Q: The target is the molybdopterin synthase sulfur carrier subunit from Bacteroidota.

Target sequence: MKVRVKYFGMIAESAGRNEEILELEQGFSLKKLKNQQVQKYQIIDPDSVQLAVNQNLNKEVELKDGDEVAFLPPFAGG

Starting antibody Fv, with VH and VL each numbered sequentially: VH: QITLKESGPTLVKPTQTLTLTCTFSGFDESITAVMDSWIRQPPGKALEWLASIYPDNIKVYNPSLKSRLTVTKDTSKNQVVLTMTNMDPVDTATYYCARWELSGMDYWGQGTLVTVSS VL: DIQMTQSPSSLSTSVGDRVTITCRASQDISKYLAWYQQKPGKAPKLLIYDASTLQSGVASRFSGSGSGTDFTFTISSLQPEDVATYFCQQYFIFPLTFGQGTKLEIK

The predicted pose of the binder on its target:
Amino acid sequence: MKVRVKYFGMIAESAGRNEEILELEQGFSLKKLKNQQVQKYQIIDPDSVQLAVNQNLNKEVELKDGDEVAFLPPFAGG
Amino acid sequence: QITLKESGPTLVKPTQTLTLTCTFSGFDESITAVMDSWIRQPPGKALEWLASIYPDNIKVYNPSLKSRLTVTKDTSKNQVVLTMTNMDPVDTATYYCARWELSGMDYWGQGTLVTVSS
Amino acid sequence: DIQMTQSPSSLSTSVGDRVTITCRASQDISKYLAWYQQKPGKAPKLLIYDASTLQSGVASRFSGSGSGTDFTFTISSLQPEDVATYFCQQYFIFPLTFGQGTKLEIK
């Protein structure tokens, strides 16, 4: 399945890009995706990084073909 | 001059829907790494975060209030709108909108007191 | 959810005194803590972010320190205009949460 991954702020600087398309196995978890990209780009303070799937932060979701995942750093105040 | 201003009703009845608009003026539109938020403060009590909009229209809600809240952003009008359903007297508070820039700069509106009373 | 506990809840002291307010997070929040000043009838004003970084235009008598769970806010020499309520706030994870505040008064 193909997933679009977007990076914001200092996370984009670490990744050297604002977005990419990843080819993932069917049933690839959101947690596994986070750990993979954190390790790949050596993202600092990974527990502070929030992931949004299709513009929704507050739900645990199963990744599907065509999903969009955003990696968001903390802002002062949130 | 950079400003945020909350507008909407100051008095609502229980069960009514509150709609508040935050209007942004004087901001550099090329700065897109911002988070816009609604925060409320009941009289004499702590601040409570309600909802935020991240870049790319990513929305997050206080889970204790999520079923009652909707936040939207219209960049062409420089506005962020909060809708809160089924208002109750315990929701009486000053409602603030705020913007945080990734650079650490923050901006707050003056706040608007919303009283919920029969 | 991360609970933020401030101490003391209120403080009355003299002009020129050193003021110390503490904030404790219920779990590790790294450096992602802000301190706000709020005067009656006004919006909060950000003084310090990332635990110790002073916001532009904020007087140097204000400072912050700490990381993890224990944080300290200090006014090195209290001025009359510093009468306010002070709040900590974590932005490590959602939901965003605030301390209940410390009301600072002058004797």

A: All structures, and all judgments of stronger, weaker or unchanged binding, are computed rather than measured.

Q: What's the binding verdict on VH p.Ala33Glu?

A: Favorable: predicted binding is stronger. In CDR-H1, alanine only grazes target Phe75, whereas glutamate reaches the backbone of target Gly9 and forms a hydrogen bond. VH Leu102 shifts from target Gly9 to Pro73, while VH Met35 and VL Leu96 lose touch with target Gly78. The new bond probably outweighs those losses, and this variant becomes the parent.

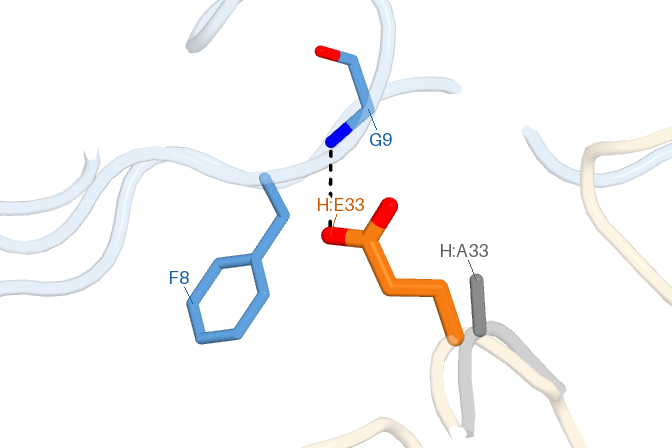
VH p.Ala33Glu is shown with the old side chain gray, the new one orange, and target Phe8 and Gly9 blue. Only one of the repeated predictions is pictured each time, with dashes for its possible hydrogen bonds; the text goes by what most predictions agree on, which may be fewer bonds.

Q: After VH p.Trp100Glu, does binding go down?

A: Yes, it is predicted to go down. Both residues at this CDR-H3 position lie against target Phe75 and Ala76, and glutamate adds a hydrogen bond to the latter's backbone. Taking a charge out of water into these largely nonpolar surroundings may cost more than the bond repays. The parent keeps tryptophan.

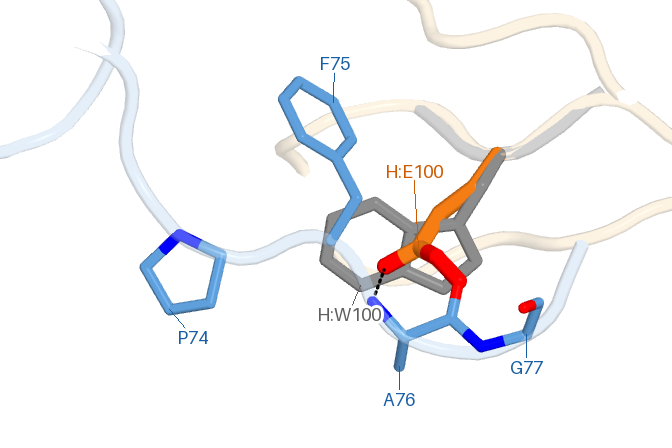
VH p.Trp100Glu is shown with target Pro74, Phe75, Ala76 and Gly77.

Q: Does VH p.Asn57Tyr make the association less stable?

A: No, modelled stability is about the same. Asparagine in CDR-H2 only brushes target Gln55, and the larger tyrosine does no more, so the ring seems to find no useful surface. Asparagine stays.

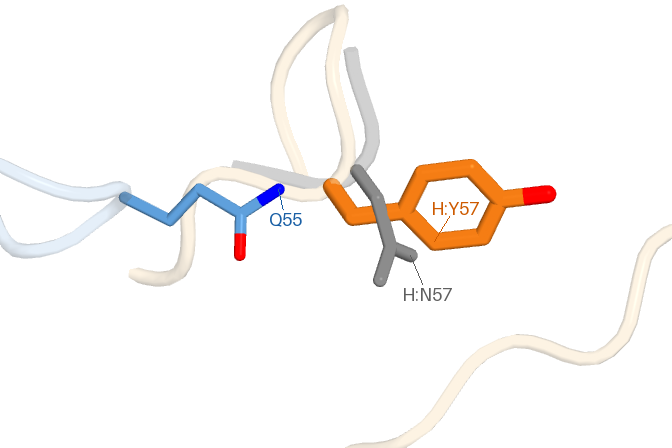
VH p.Asn57Tyr appears beside target Gln55.

Q: Does VL p.Phe94Leu favor or disfavor binding?

A: It does neither in the prediction. Either side chain at this CDR-L3 position makes only glancing contact with target Gln50 and Leu57. VH Met35 and VL Leu96 regain contact with target Gly78, without evident benefit, and the parent is unchanged.

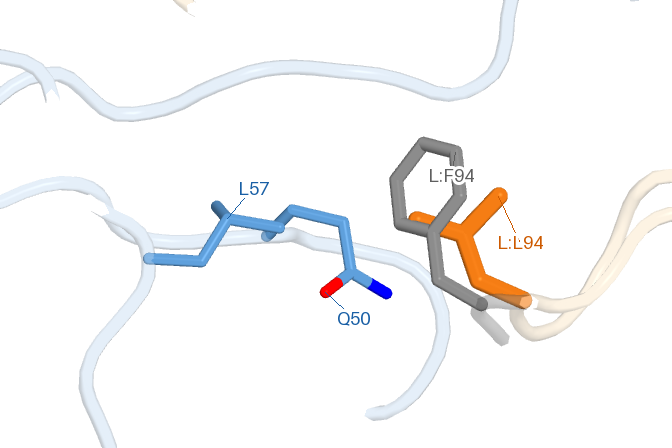
VL p.Phe94Leu is drawn with target Gln50 and Leu57.

Q: Would VH p.Ala98Lys be worth keeping?

A: Not especially; computed binding barely changes. Alanine in CDR-H3 hardly reaches target Gly78, while lysine hydrogen-bonds to the backbone of target Gly77. VH Met35 and VL Leu96 pick up target Gly78, and VL Tyr49 meets target Ala76, but VH Leu102 loses target Pro73 and Phe75. Gains and losses may cancel, and alanine remains.

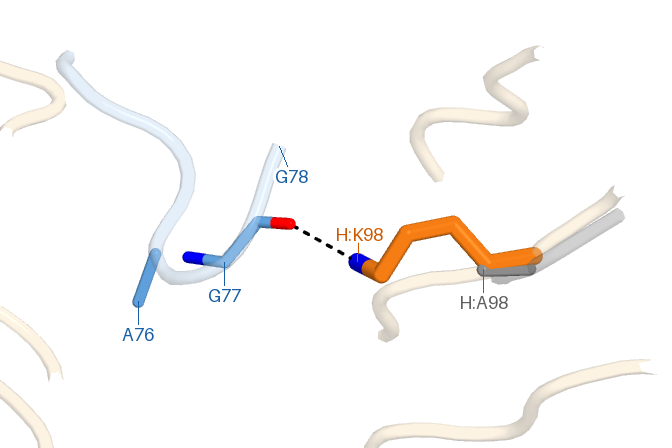
VH p.Ala98Lys is shown with target Ala76, Gly77 and Gly78.

Q: What's the verdict on VH p.Glu33Ser?

A: Unfavorable: predicted binding is much weaker. The hydrogen bond to the backbone of target Gly9 disappears, leaving a faint touch on target Phe75, as with alanine. Serine is polar but apparently too short to bridge the gap. Glutamate stays.

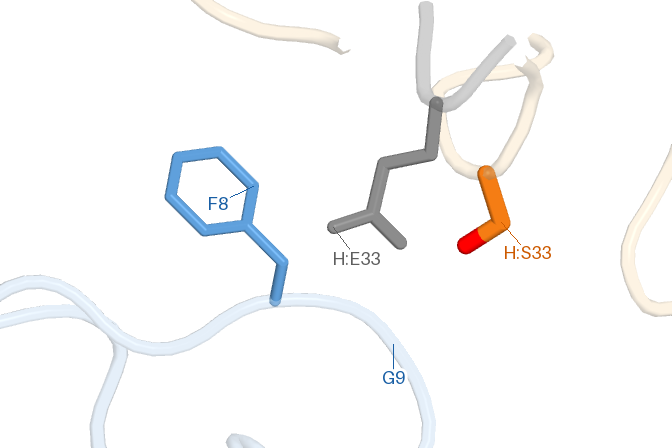
VH p.Glu33Ser appears with target Phe8 and Gly9.

Q: Does binding drop after VL p.Phe92Leu?

A: No, it is expected to stay level. Phenylalanine in CDR-L3 rests against target Asp47 and Ser48. Leucine keeps only the serine contact, but its backbone hydrogen-bonds to target Gln50. That looks like an even trade, and the parent retains phenylalanine.

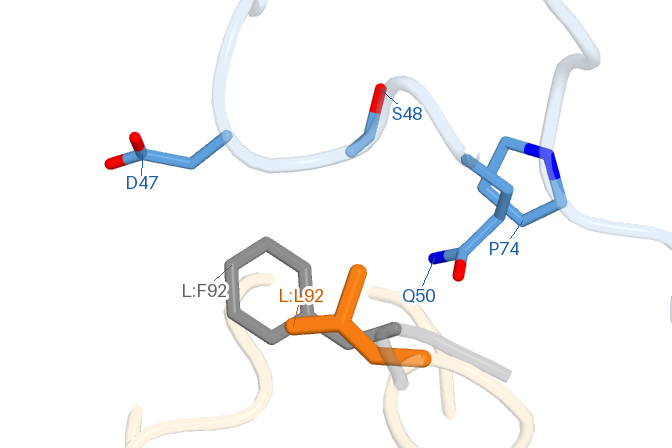
VL p.Phe92Leu is drawn with target Asp47, Ser48, Gln50 and Pro74.

Q: Does VH p.Trp100Ser destabilize the complex?

A: No, predicted stability is about the same. Tryptophan leans on target Phe75 and Ala76; serine keeps the first contact and hydrogen-bonds to the backbone of the second residue. The large ring thus seems dispensable. Glutamate makes a similar bond yet fares worse, which points to its charge as the problem. The mutation is not carried forward.

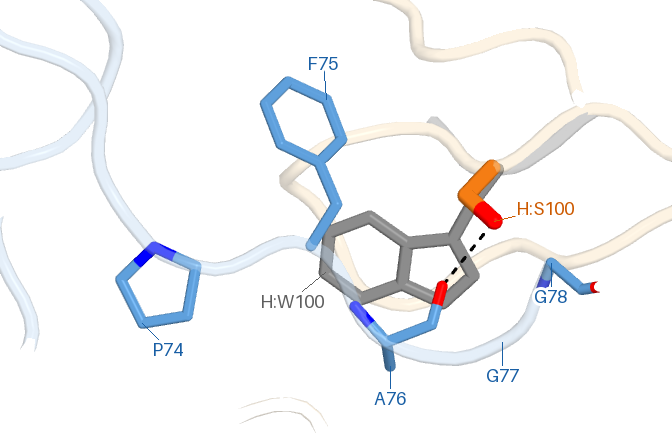
VH p.Trp100Ser is shown with target Pro74 through Gly78.

Q: Comment on whether VH p.Tyr54Leu favors or disfavors binding.

A: It favors binding in the model, and this variant becomes the parent. Both side chains in CDR-H2 sit against target Leu72 and Phe75, and elsewhere VL Ile93 gains contact with target Gln50. Leucine may suit this hydrophobic patch better than a bulky ring bearing a hydroxyl, though the unchanged local partners leave the cause uncertain.

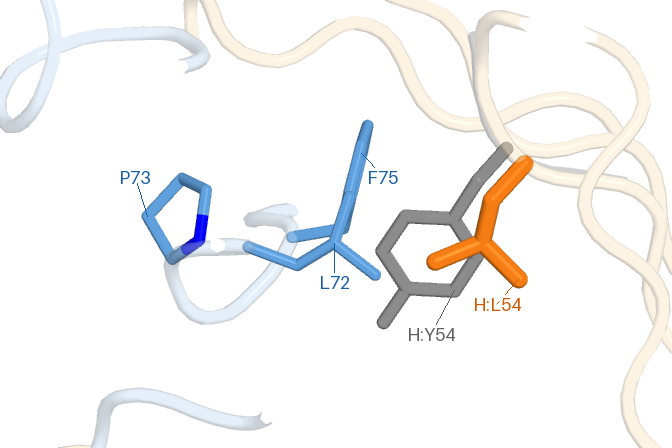
VH p.Tyr54Leu appears with target Leu72, Pro73 and Phe75.

Q: If VH p.Pro55Leu were adopted, would it be worth keeping?

A: No, predicted binding declines sharply. Proline in CDR-H2 touches target Phe8 and Phe75, while leucine keeps only the former, and the binder shifts on the target. VH Glu33 loses its hydrogen bond to target Gly9, VH Leu54 leaves target Leu72, and VH Leu102 leaves target Pro73. Proline's compact, rigid ring probably helps seat the surrounding loops, and it stays.

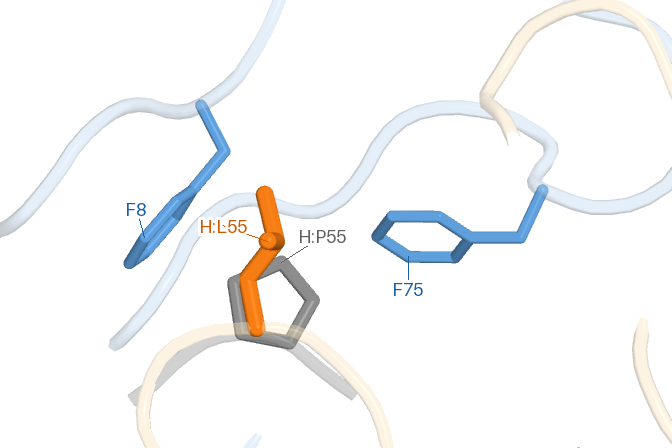
VH p.Pro55Leu is drawn with target Phe8 and Phe75.

Q: What's the binding verdict on VL p.Tyr49Phe?

A: Indifferent: no real change is predicted. Neither residue at this framework position makes a lasting contact with the target in this background, so removing the hydroxyl seems to matter little. The parent keeps tyrosine.

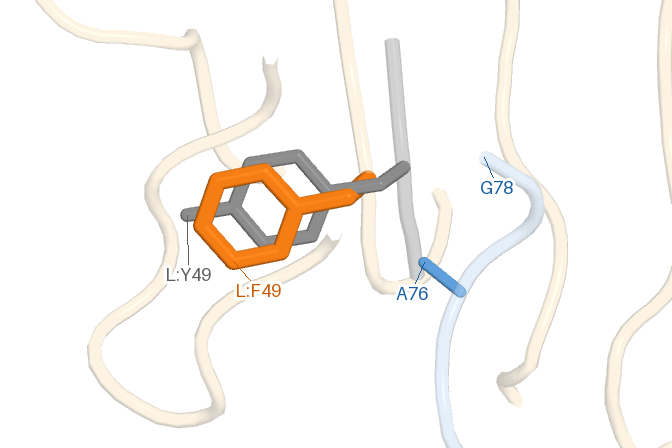
VL p.Tyr49Phe is shown with target Ala76 and Gly78.

Q: After VH p.Ile58Val, does binding go down?

A: No, computed binding stays level. Isoleucine in CDR-H2 nestles against target Ala52, Gln55 and Leu72. Valine preserves those contacts and also touches target Leu57. Both are hydrophobic and branch at the beta carbon, which likely lets them fit similarly. Isoleucine remains.

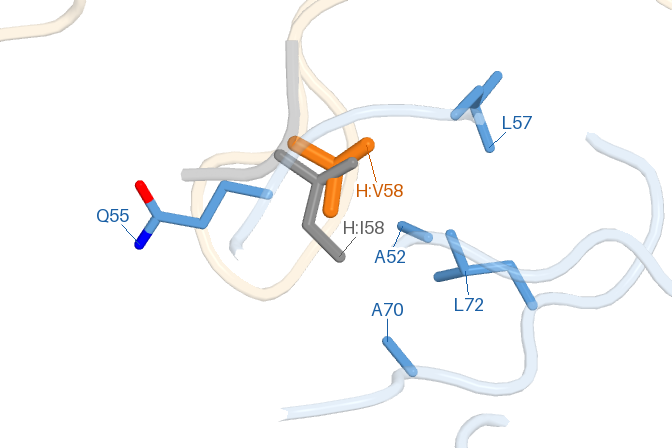
VH p.Ile58Val appears with target Ala52, Gln55, Leu57, Ala70 and Leu72.

Q: Does VH p.Ile58Met make the association less stable?

A: Yes, the modelled association becomes far less stable. Methionine keeps target Gln55 and reaches Ala70, but gives up target Ala52 and Leu72. Since valine is tolerated, the site appears to need a compact, branched shape that a long, flexible side chain cannot supply, even a hydrophobic one. The parent is unchanged.

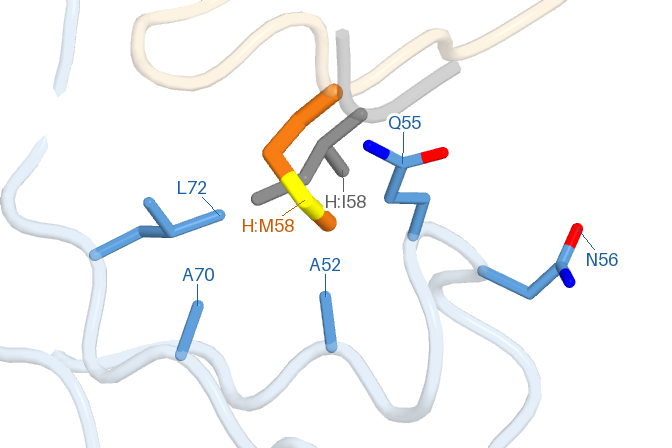
VH p.Ile58Met is drawn with target Ala52, Gln55, Asn56, Ala70 and Leu72.

Q: Does VL p.Tyr32Trp favor or disfavor binding?

A: It is predicted to do neither. Tyrosine in CDR-L1 hydrogen-bonds to target Asp45 and lies against it, as well as target Ser48 and Pro74. Tryptophan retains all but the packing against the aspartate, and VH Glu33 gains contact with target Phe8. Either aromatic hydrogen-bond donor seems to serve, and tyrosine stays.

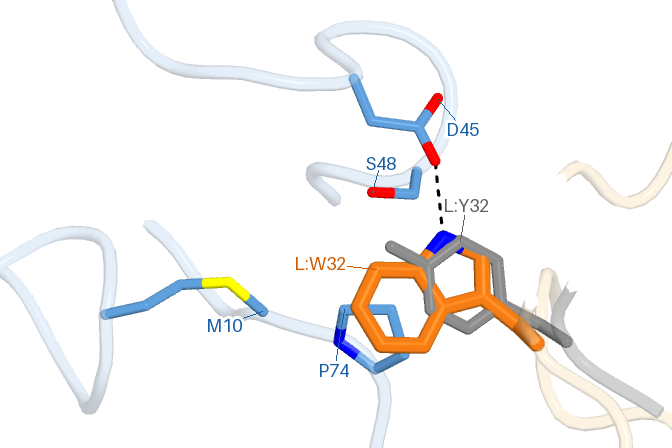
VL p.Tyr32Trp is shown with target Met10, Asp45, Ser48 and Pro74.

Q: Would VH p.Trp100Ala be worth keeping?

A: Yes, predicted binding improves, making this variant the parent. Tryptophan by now rests on target Ala76, whereas alanine meets target Gly77. VH Asp106 also gains contact with that glycine, and VL Tyr49 with target Ala76. Removing bulk may let the target's C-terminal tail settle between VH and VL. With serine level and glutamate worse, albeit in an earlier parent, the preference seems to be for something both small and nonpolar.

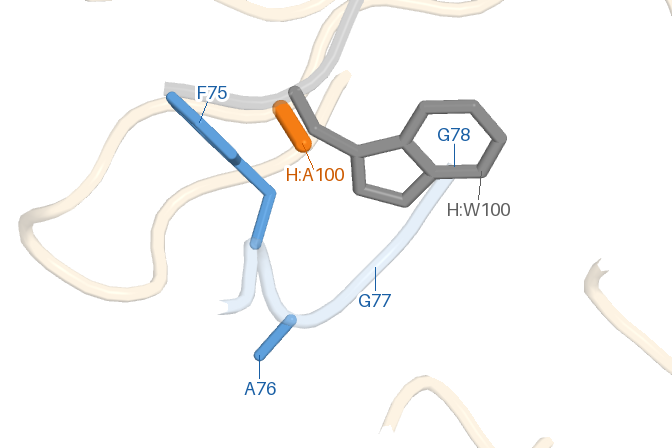
VH p.Trp100Ala appears with target Phe75 through Gly78.

Q: What's the verdict on VH p.Val60Leu?

A: Unfavorable: weaker binding is expected. Both residues in CDR-H2 touch target Leu57, but with leucine the backbone hydrogen bond between VH Lys59 and target Gln55 is lost. VL Ile93 also parts from target Gln50, and VL Phe94 from target Leu57. The longer side chain may prop the neighboring surfaces apart. Valine stays.

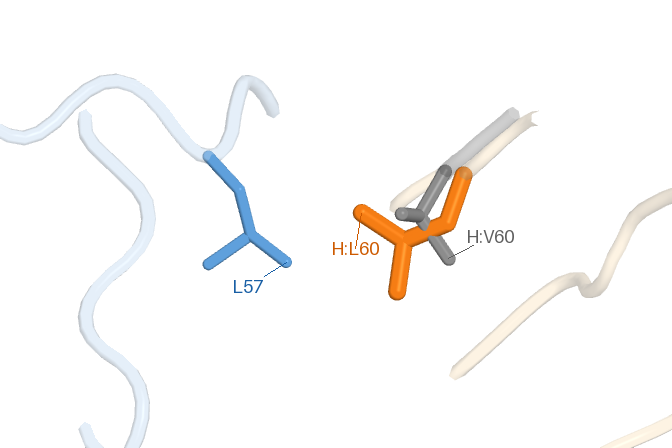
VH p.Val60Leu is drawn beside target Leu57.

Q: Does binding fall after VH p.Leu102Gly?

A: Yes, it falls in the prediction. Leucine in CDR-H3 covers target Pro73 and Phe75, while glycine makes no persistent contact. Losing that hydrophobic surface is the likely cause, perhaps along with a floppier loop. The parent keeps leucine.

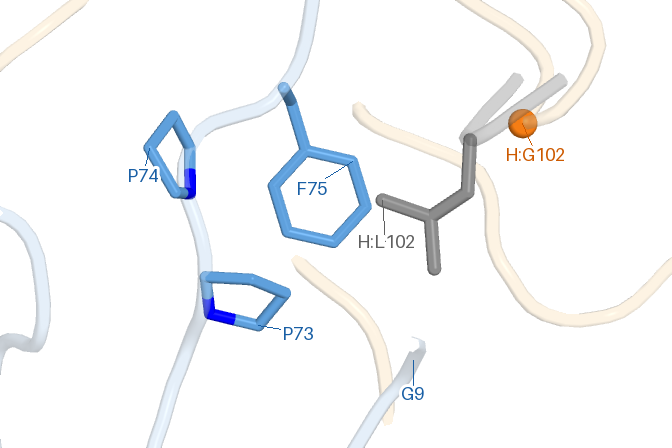
VH p.Leu102Gly is shown with target Gly9, Pro73, Pro74 and Phe75.

Q: Which variant ranks best overall?

A: The one carrying VH p.Ala33Glu/p.Tyr54Leu/p.Trp100Ala. Its predicted binding is far better than the starting design's, and its interface is modelled with confidence.

Its sequence: VH: QITLKESGPTLVKPTQTLTLTCTFSGFDESITEVMDSWIRQPPGKALEWLASILPDNIKVYNPSLKSRLTVTKDTSKNQVVLTMTNMDPVDTATYYCARAELSGMDYWGQGTLVTVSS VL: DIQMTQSPSSLSTSVGDRVTITCRASQDISKYLAWYQQKPGKAPKLLIYDASTLQSGVASRFSGSGSGTDFTFTISSLQPEDVATYFCQQYFIFPLTFGQGTKLEIK

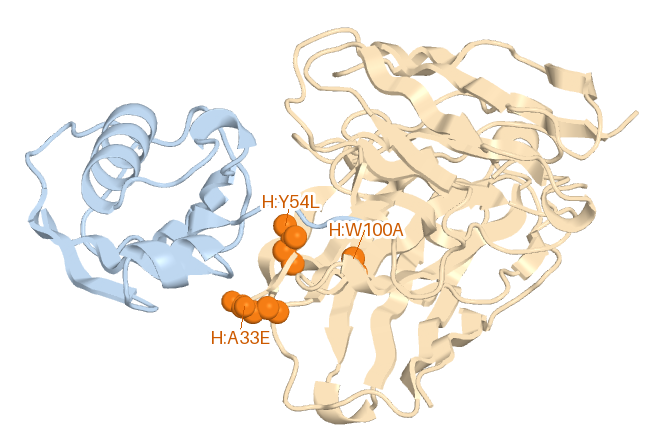
The final complex shows the target in pale blue, the binder in pale orange, and side chains differing from the start as orange spheres.

Q: What does this target want from a binder?

A: The predictions favor close hydrophobic cover around target Phe75, with leucine at VH 54 and 102 and proline at VH 55. They also favor glutamate at VH 33 to reach the backbone of target Gly9, isoleucine or valine at VH 58 against target Ala52 and Leu72, and valine at VH 60 against target Leu57. The target's terminal Gly77 and Gly78 appear to want room, best provided by alanine at VH 100.

In VL, tyrosine or tryptophan at 32 can hydrogen-bond to target Asp45, and 92 and 94 accept phenylalanine or leucine. VH Asp56 forms a modelled salt bridge with target Lys6, and VL Tyr91 lies along target Pro74 to Ala76, though no variant tests either.

The predictions argue most strongly against serine at VH 33, leucine at VH 55 and methionine at VH 58. They also disfavor a negative charge at VH 100, extra length at VH 60 and removing the side chain at VH 102.